# Reading a nanobody interface, residue by residue

The target is a flavodoxin domain-containing protein from Lactococcus lactis: MRTLIAYAGKTGNTAKCARKLAIHLNQVTLVDLNAEVVNPKDFDAVIVASPVYSHKFERSVGSFLKKYQEILQTKPFAAFVTMVEYDSFTKVIKKEIAEPLRKKAVAIANFGGEVNNSTPFN

The starting binder is a nanobody (VHH): QVQLAESGGGLVQAGGSLRLSCAASGRGVREMAMGWFRQAPGKERDFVAGIIISSGSTYYADSVKGRFTITRDNYKNTLYLQMDSLKPEDTAVYYCKGLPESYRTGREFPVWGQGTLVTVSS

Here is the predicted structure of the unmutated complex.
């Protein structure tokens, strides 16, 4: 199963988490959305990842989710964030990920918790 | 294009040790992460150990913690797996995995070596 990890990270922590997750996946492509455009239609499953600043996703991640909302709804979807304000997690997720995607997501997590080594797509 | 070449496999008695090597080569190679996987006959390819190159952080499957050690020689661009206290259940083909950064796009995607056989006799 070809998995896309589409992330944006100037912090290093989001990129580190994405790479740690990628080590455990057999067929994965990591794309930094701040540096490159990618179409999720080319993948079987999609993971999005973003740092959270001021209760928002990085702009490139938010734009990616908006642009590809319909395609992403047809595929296994998961997300993670890197944020220190744990209590705001649910609020941020509800704001930044549209309800149809959020409801079908197989996992949504904060790196302040843990990165799941048994991913839903491997 | 990145190429990975494993070596160091062989036959060893239970309780023994082996050291596997994986040489990464290719034009413009920059590994962002590397790891070892293994596949026993009739089973899926399972994660063994991984390293994030930028941070030096290492990760291990529970079944090998305390017995196996992953290291990397950055100058030689070579990944090692020191395997101590070997058990018959460690018998498998061991594969090196790299996560090179594409010089053209900055994408990161896995590359596999050909594998090296480790047989642990009782």
């Amino acid at each position: 199963m070809r998995t896309l990890i589409a992330y944006a990270g100037k912090t290093g922590n989001t990129a580190k988490c994405a790479r740690k997750l990628a080590i455990h996946l057999n067929q994965v492509t990591l794309v930094d959305l701040n540096a490159e455009v990618v179409n999720p239609k080319d993948f079987d499953a999609v993971i999005v990842a973003s740092p959270v600043y001021s209760h928002k996703f990085e702009r490139s991640v938010g734009s990616f989710l908006k642009k590809y909302q319909e395609i992403l709804q047809t595929k296994p979807f998961a997300a993670f964030v890197t944020m220190v304000e744990y209590d705001s997690f649910t609020k941020v997720i509800k704001k930044e990920i549209a309800e149809p995607l959020r409801k079908k997501a197989v996992a949504i997590a904060n790196f302040g918790g843990e990165v799941n080594n048994s991913t839903p797509f491997n | 294009q990145v190429q990975l070449a494993e070596s160091g496999g062989g036959l060893v008695q239970a309780g023994g040790s082996l050291r596997l090597s994986c040489a990464a080569s290719g034009r413009g190679v920059r590994e962002m992460a590397m790891g070892w996987f293994r596949q026993a006959p009739g089973k899926e390819r399972d994660f063994v150990a991984g390293i994030i190159i930028s941070s030096g952080s290492t990760y291990y499957a529970d079944s090998v913690k305390g017995r196996f050690t992953i290291t990397r020689d950055n100058y030689k661009n070579t990944l090692y797996l020191q395997m101590d206290s070997l058990k018959p259940e460690d018998t498998a083909v061991y594969y090196c995995k790299g996560l090179p950064e594409s010089y053209r796009t900055g994408r990161e995607f896995p590359v596999w070596g050909q594998g090296t056989l480790v047989t642990v006799s009782s």

The site spans the target's helical stretch from Arg19 to His24, the turn at Leu25 and Asn26, and the strand from Gln27 to Val31, with Tyr7, Lys10 and Glu36 nearby. Residues are numbered sequentially along each chain, not by an antibody scheme.

All structures and binding outcomes here are computed predictions, with no experimental measurement behind them. Each round is compared with the parent, the best design so far.

## Along the target's helix and strand

Round 1. Is G50R positive, negative or null for predicted affinity?

Prediction: Strongly negative. The binder's Gly50, in CDR2, only grazes target Ile23, and the variant has no reliable pose. A long, charged side chain probably cannot fit beside this hydrophobic residue.

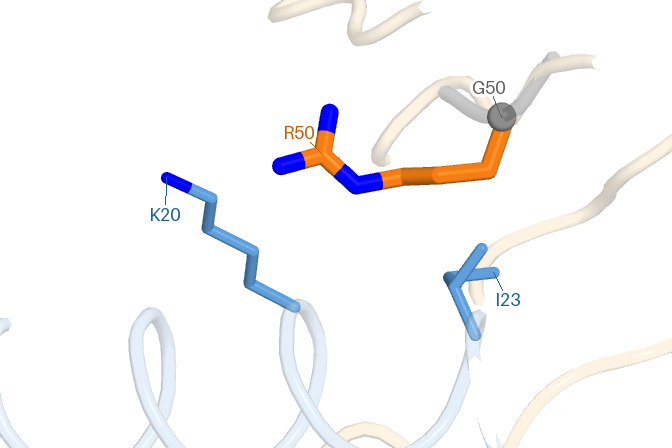
G50R is overlaid on the parent's pose near target Lys20 and Ile23, with the old side chain gray, the new one orange and target residues blue. In every panel, a dashed line is a polar contact in that particular model; the description keeps to bonds found in a majority of the models.

Round 2. Does F109Y make a better or a worse binder in the model?

Prediction: A worse one. Phe109, in CDR3, lightly brushes target Val28 and Thr29. With tyrosine the placement becomes uncertain, perhaps because the added hydroxyl finds no partner. The parent stays.

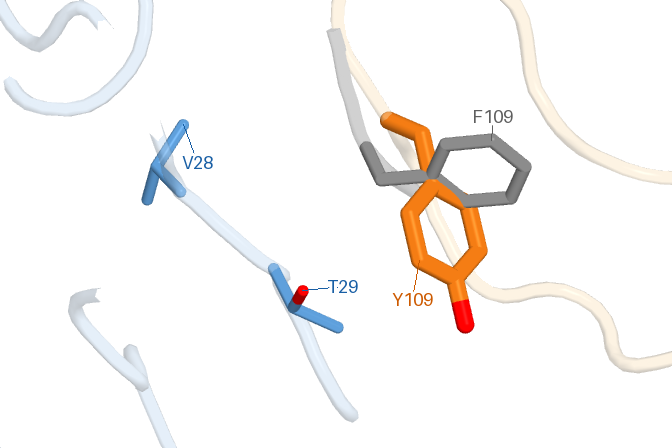
F109Y is shown beside target Val28 and Thr29.

Round 3. Should we expect K97S to bind worse than the parent?

Prediction: Yes, far worse, with no dependable pose. Lys97, at the base of CDR3, hydrogen-bonds to the backbone of target Ala22 and Leu25. Carbonyls at a helix end suit a positive amine, and serine is probably too short to reach them.

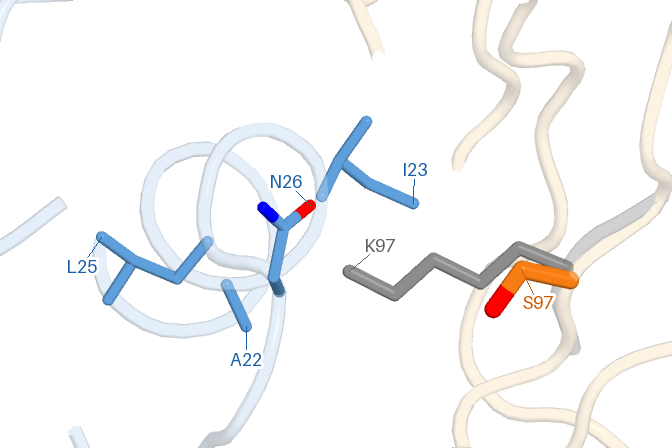
K97S is overlaid on the parent's pose by target Ala22, Ile23, Leu25 and Asn26.

Round 4. Is E108R expected to improve or spoil binding?

Prediction: It spoils it badly. Glu108, in CDR3, forms a salt bridge with target Arg19, packs against target Leu30 and pairs with its backbone. Reversing the charge likely turns attraction into repulsion, and no trustworthy pose emerges.

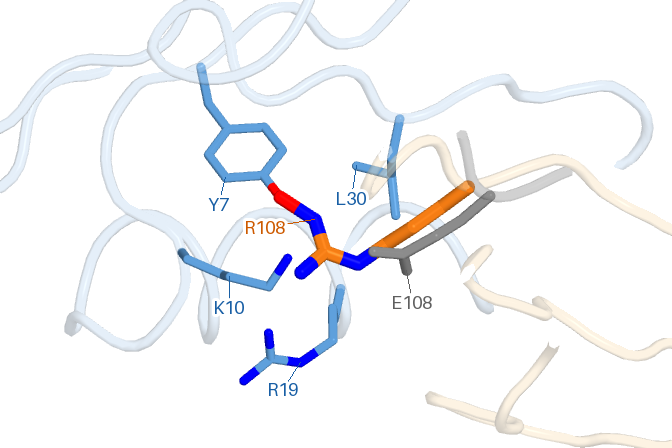
E108R is shown among target Tyr7, Lys10, Arg19 and Leu30.

Round 5. What does A33F do to the modelled strength of the complex?

Prediction: It weakens it greatly. Ala33, in CDR1, rests against target Ile23. The variant cannot be placed with confidence, which suggests there is too little room for a ring.

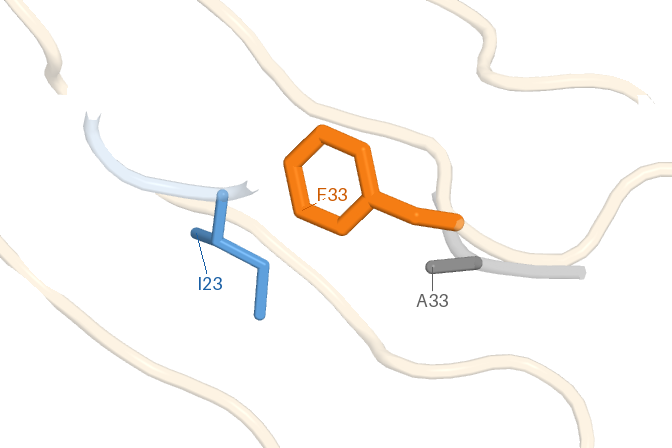
A33F is shown next to target Ile23.

Round 6. True or false: would R107Y favor predicted binding?

Prediction: False; it strongly disfavors it. Arg107, in CDR3, packs against target Val31 and Glu36, forms a salt bridge with the latter and hydrogen-bonds to the target's Val37 backbone. Tyrosine leaves the pose unresolved, and either its bulk or the lost charge could be responsible. The starting design remains the parent.

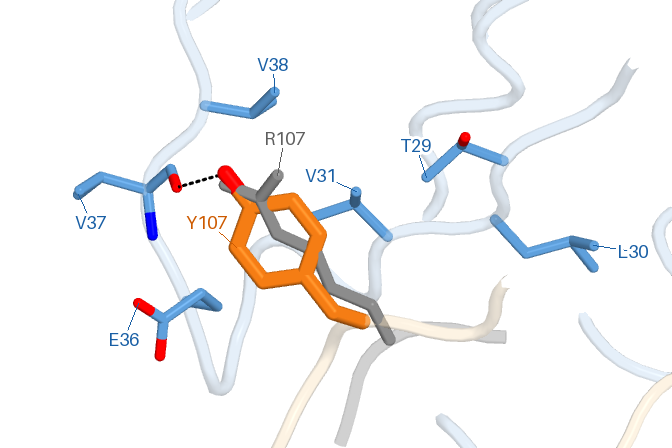
R107Y is shown near target Val31, Glu36 and Val37.

## CDR3 and the helix-facing side of CDR1

Round 7. How would you rate P100V for predicted affinity?

Prediction: Positive, and it is carried forward. Neither residue at this CDR3 position touches the target consistently, but the pose shifts. The binder's Leu99 now packs against target Arg19 and Ala22, and its Glu108 hydrogen-bonds to target Tyr7. Removing proline's constraint may let the loop settle differently.

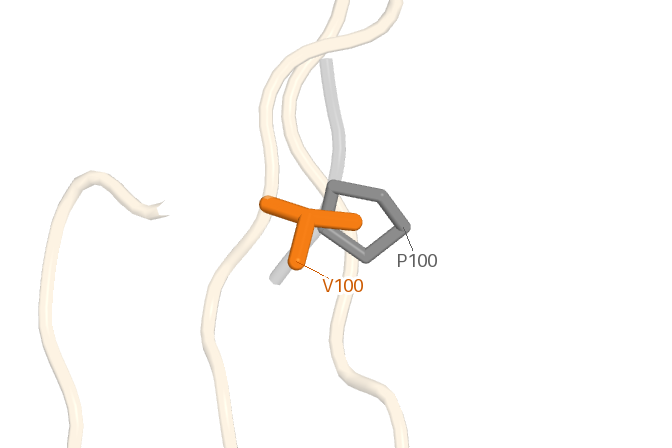
P100V is shown with no target residue close enough to draw.

Round 8. Does A33S yield a better or a worse predicted binder?

Prediction: A better one, which becomes the parent. Serine keeps alanine's contact with target Ile23, while framework Phe37 gains packing against target His24, Leu25 and Asn26. The binder's Ile52 and Tyr59 leave target Lys20, and its Lys97 loses a bond to the Ile23 backbone. A small side chain seems to fit while permitting a slightly different seating.

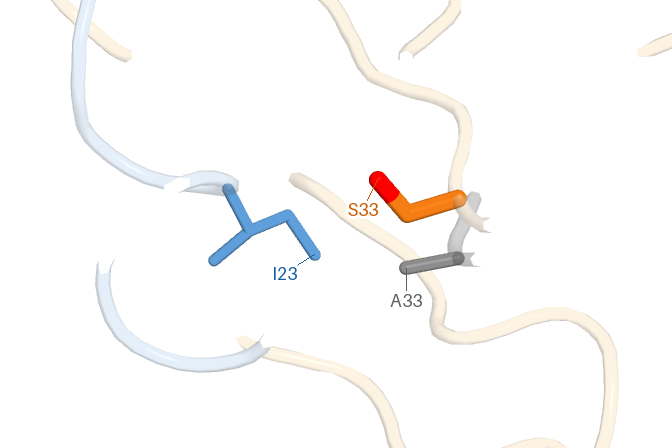
A33S is shown against target Ile23.

Round 9. Is R107V expected to bind worse than the parent?

Prediction: No, about the same, so it is not kept. Arginine packs against target Thr29 and Val31 and pairs with Glu36; valine touches Val31 and Glu36 without a salt bridge. The binder's Gly106 gains a backbone bond to target Asp32, while its Met32, Ser33 and Tyr59 lose helix contacts. These changes may cancel.

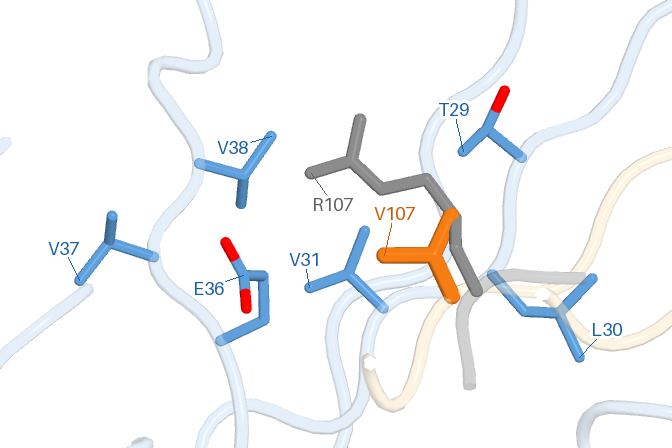
R107V is shown near target Thr29, Val31 and Glu36.

Round 10. Does S33L tend to improve or spoil modelled binding?

Prediction: It tends to spoil it, so serine stays. Leucine reaches target Arg19 as well as Ile23. The binder's Leu99 and Pro110 gain packing on target Leu30 and Val28, respectively, but its Glu108 stops packing against Arg19. As with phenylalanine, bulk here seems unwelcome, even when it adds contacts.

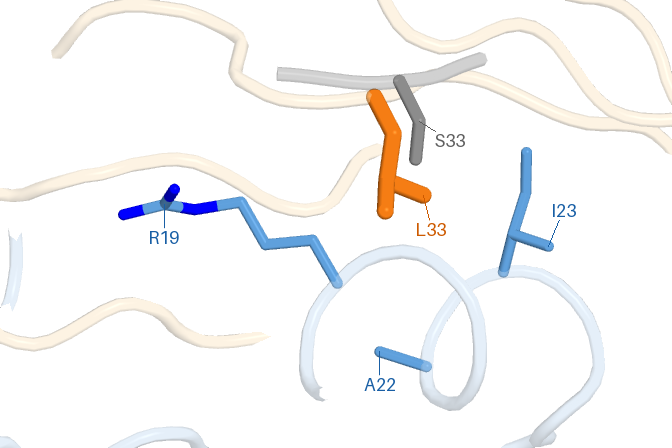
S33L is shown beside target Arg19, Ala22 and Ile23.

## The CDR3 flank by the strand

Round 11. What does T105N/P110L do to the predicted strength of the complex?

Prediction: It weakens it sharply. In the parent's CDR3, Thr105 skims target Glu36, and Pro110 skims target Asn26, Gln27 and Val28. The variant has no credible pose, and this round cannot apportion blame between the replacements.

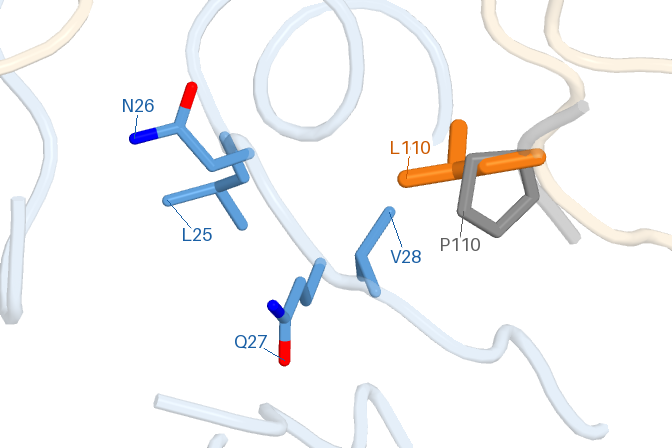
P110L is shown along target Leu25, Asn26, Gln27 and Val28.

Round 12. True or false: would P110R favor binding in the model?

Prediction: False; it disfavors it heavily, and the parent stands. Proline's light touch on the target's Asn26 to Val28 gives way to an uncertain pose. Arginine may be too large to lie beside the strand.

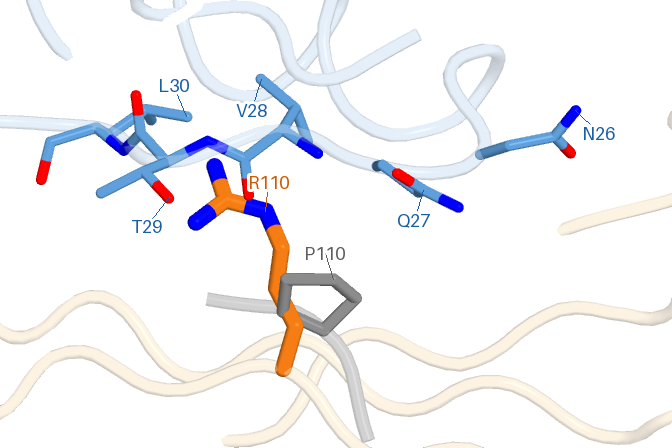
P110R is overlaid on the parent's pose along target Asn26 to Leu30.

## Between CDR1 and CDR3

Round 13. Is E31L positive, negative or null for computed affinity?

Prediction: Strongly positive, and it joins the parent. Neither glutamate nor leucine at this CDR1 position makes lasting contact with the target, so the contacts do not explain the gain.

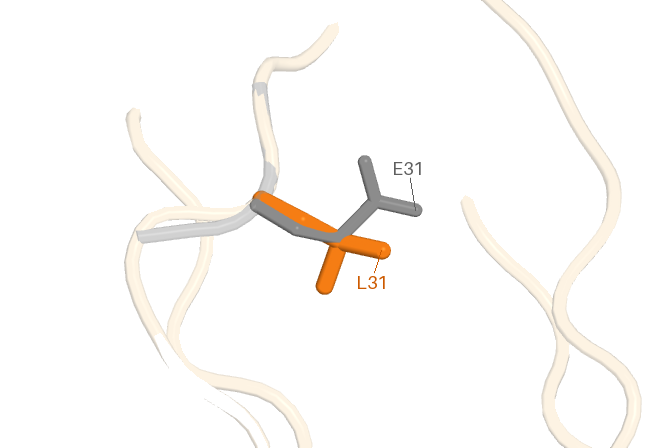
E31L is shown with no target residue near enough to draw.

Round 14. On this parent, does R107V make a better or a worse predicted binder?

Prediction: Neither; it stays comparable and is not adopted. Valine keeps the packing on target Val31 but gives up arginine's packing and salt bridge with Glu36. That bridge appears dispensable, so tyrosine's earlier trouble more likely came from shape.

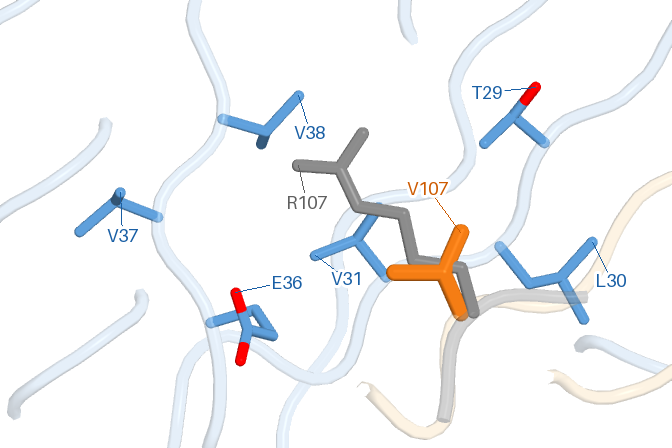
R107V is shown with target Val31 and Glu36.

Round 15. Should R107K be expected to bind worse than the parent?

Prediction: Yes, so arginine stays. Lysine retains the charge, yet loses target Glu36 and touches only Val31. Valine does likewise without penalty, so perhaps a flexible, unpaired charge costs more than a compact hydrophobic group.

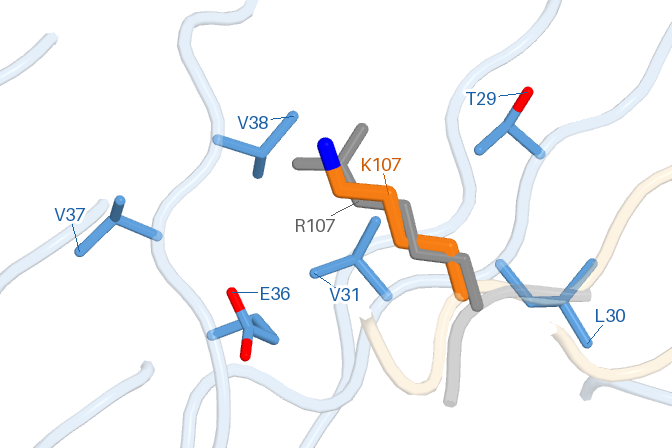
R107K is shown near target Val31 and Glu36.

Round 16. Is P110I likely to improve or spoil predicted binding?

Prediction: It spoils it severely. Isoleucine turns proline's glancing contact into packing on target Val28, and the binder's Leu99 gains contact with target Arg19. The contacts alone do not explain the loss, though another bulky residue has fared poorly here.

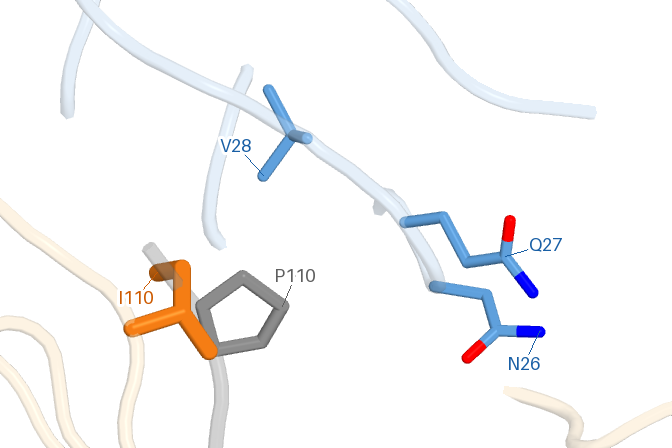
P110I is shown beside target Asn26, Gln27 and Val28.

Round 17. What does R107V/P110A do to the modelled strength of the complex?

Prediction: It strengthens it, and both replacements are kept. Val107 again holds target Val31 and forgoes Glu36. Ala110 forms a backbone-to-backbone hydrogen bond with target Val28, and the binder's Leu99 packs against target Leu30. R107V alone was neutral on this parent, so P110A probably supplies the gain, at least alongside valine. Alanine offers the backbone NH that proline lacks, without isoleucine's bulk.

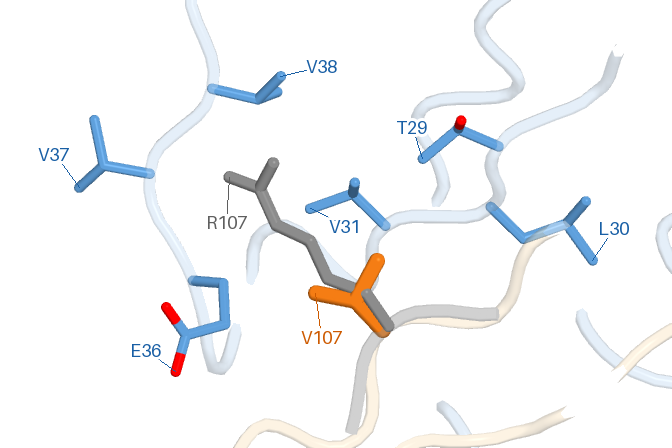
R107V is shown by target Thr29, Leu30, Val31 and Glu36.

Round 18. True or false: would M32I favor predicted binding?

Prediction: False; it is about unchanged, so methionine stays. Both residues pack against target Arg19 from CDR1, suggesting that either hydrophobic shape serves. In the variant, the binder's Arg30 approaches the like-charged Arg19, and its Glu108 loses packing there.

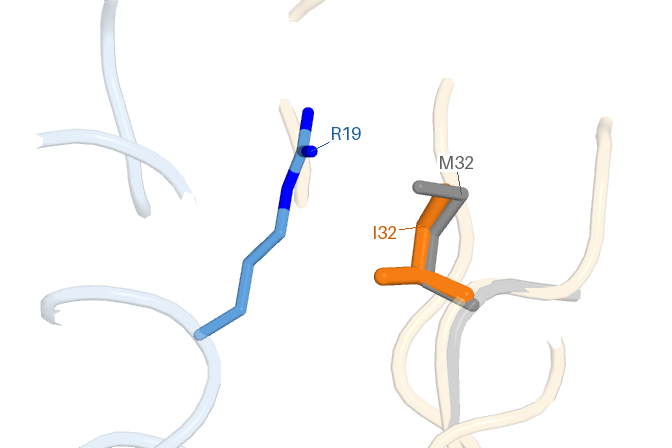
M32I is shown against target Arg19.

## The whole interface

The best design carries E31L/A33S/P100V/R107V/P110A. It is predicted to bind far better than the start, with a confidently modelled interface.

Its sequence is: QVQLAESGGGLVQAGGSLRLSCAASGRGVRLMSMGWFRQAPGKERDFVAGIIISSGSTYYADSVKGRFTITRDNYKNTLYLQMDSLKPEDTAVYYCKGLVESYRTGVEFAVWGQGTLVTVSS

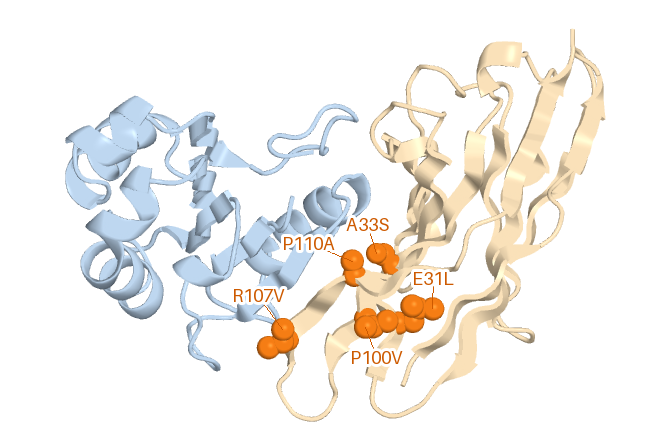
The final complex shows the target in pale blue, the binder in pale orange and the side chains that differ from the start as orange spheres.

Along the helix, the predictions favor surrounding target Ile23 with the binder's Phe47, Ile52, Tyr59 and a small residue at 33, with serine the best of those tried. Gly50 is best left in place. The binder's Lys97 supplies an amine to the backbone of target Ala22, Ile23 and Leu25, while framework Phe37 and Trp112 cover the turn around target Asn26.

Along the strand, they favor backbone pairing, from binder Ala110 to target Val28 and binder Glu108 to target Leu30. Acidic side chains suit the neighboring positive charges: Glu108 pairs with target Lys10 and Arg19, and the binder's Glu101 with Lys10. Binder position 107 accepts valine or arginine against target Val31, and position 32 accepts methionine or isoleucine against target Arg19. Without touching the target, binder Leu31 and Val100 are also favored.

In the binder, the predictions argue against bulk at 33, 50 and 110, shortening Lys97, a positive charge at 108, lysine or tyrosine at 107, and tyrosine at 109.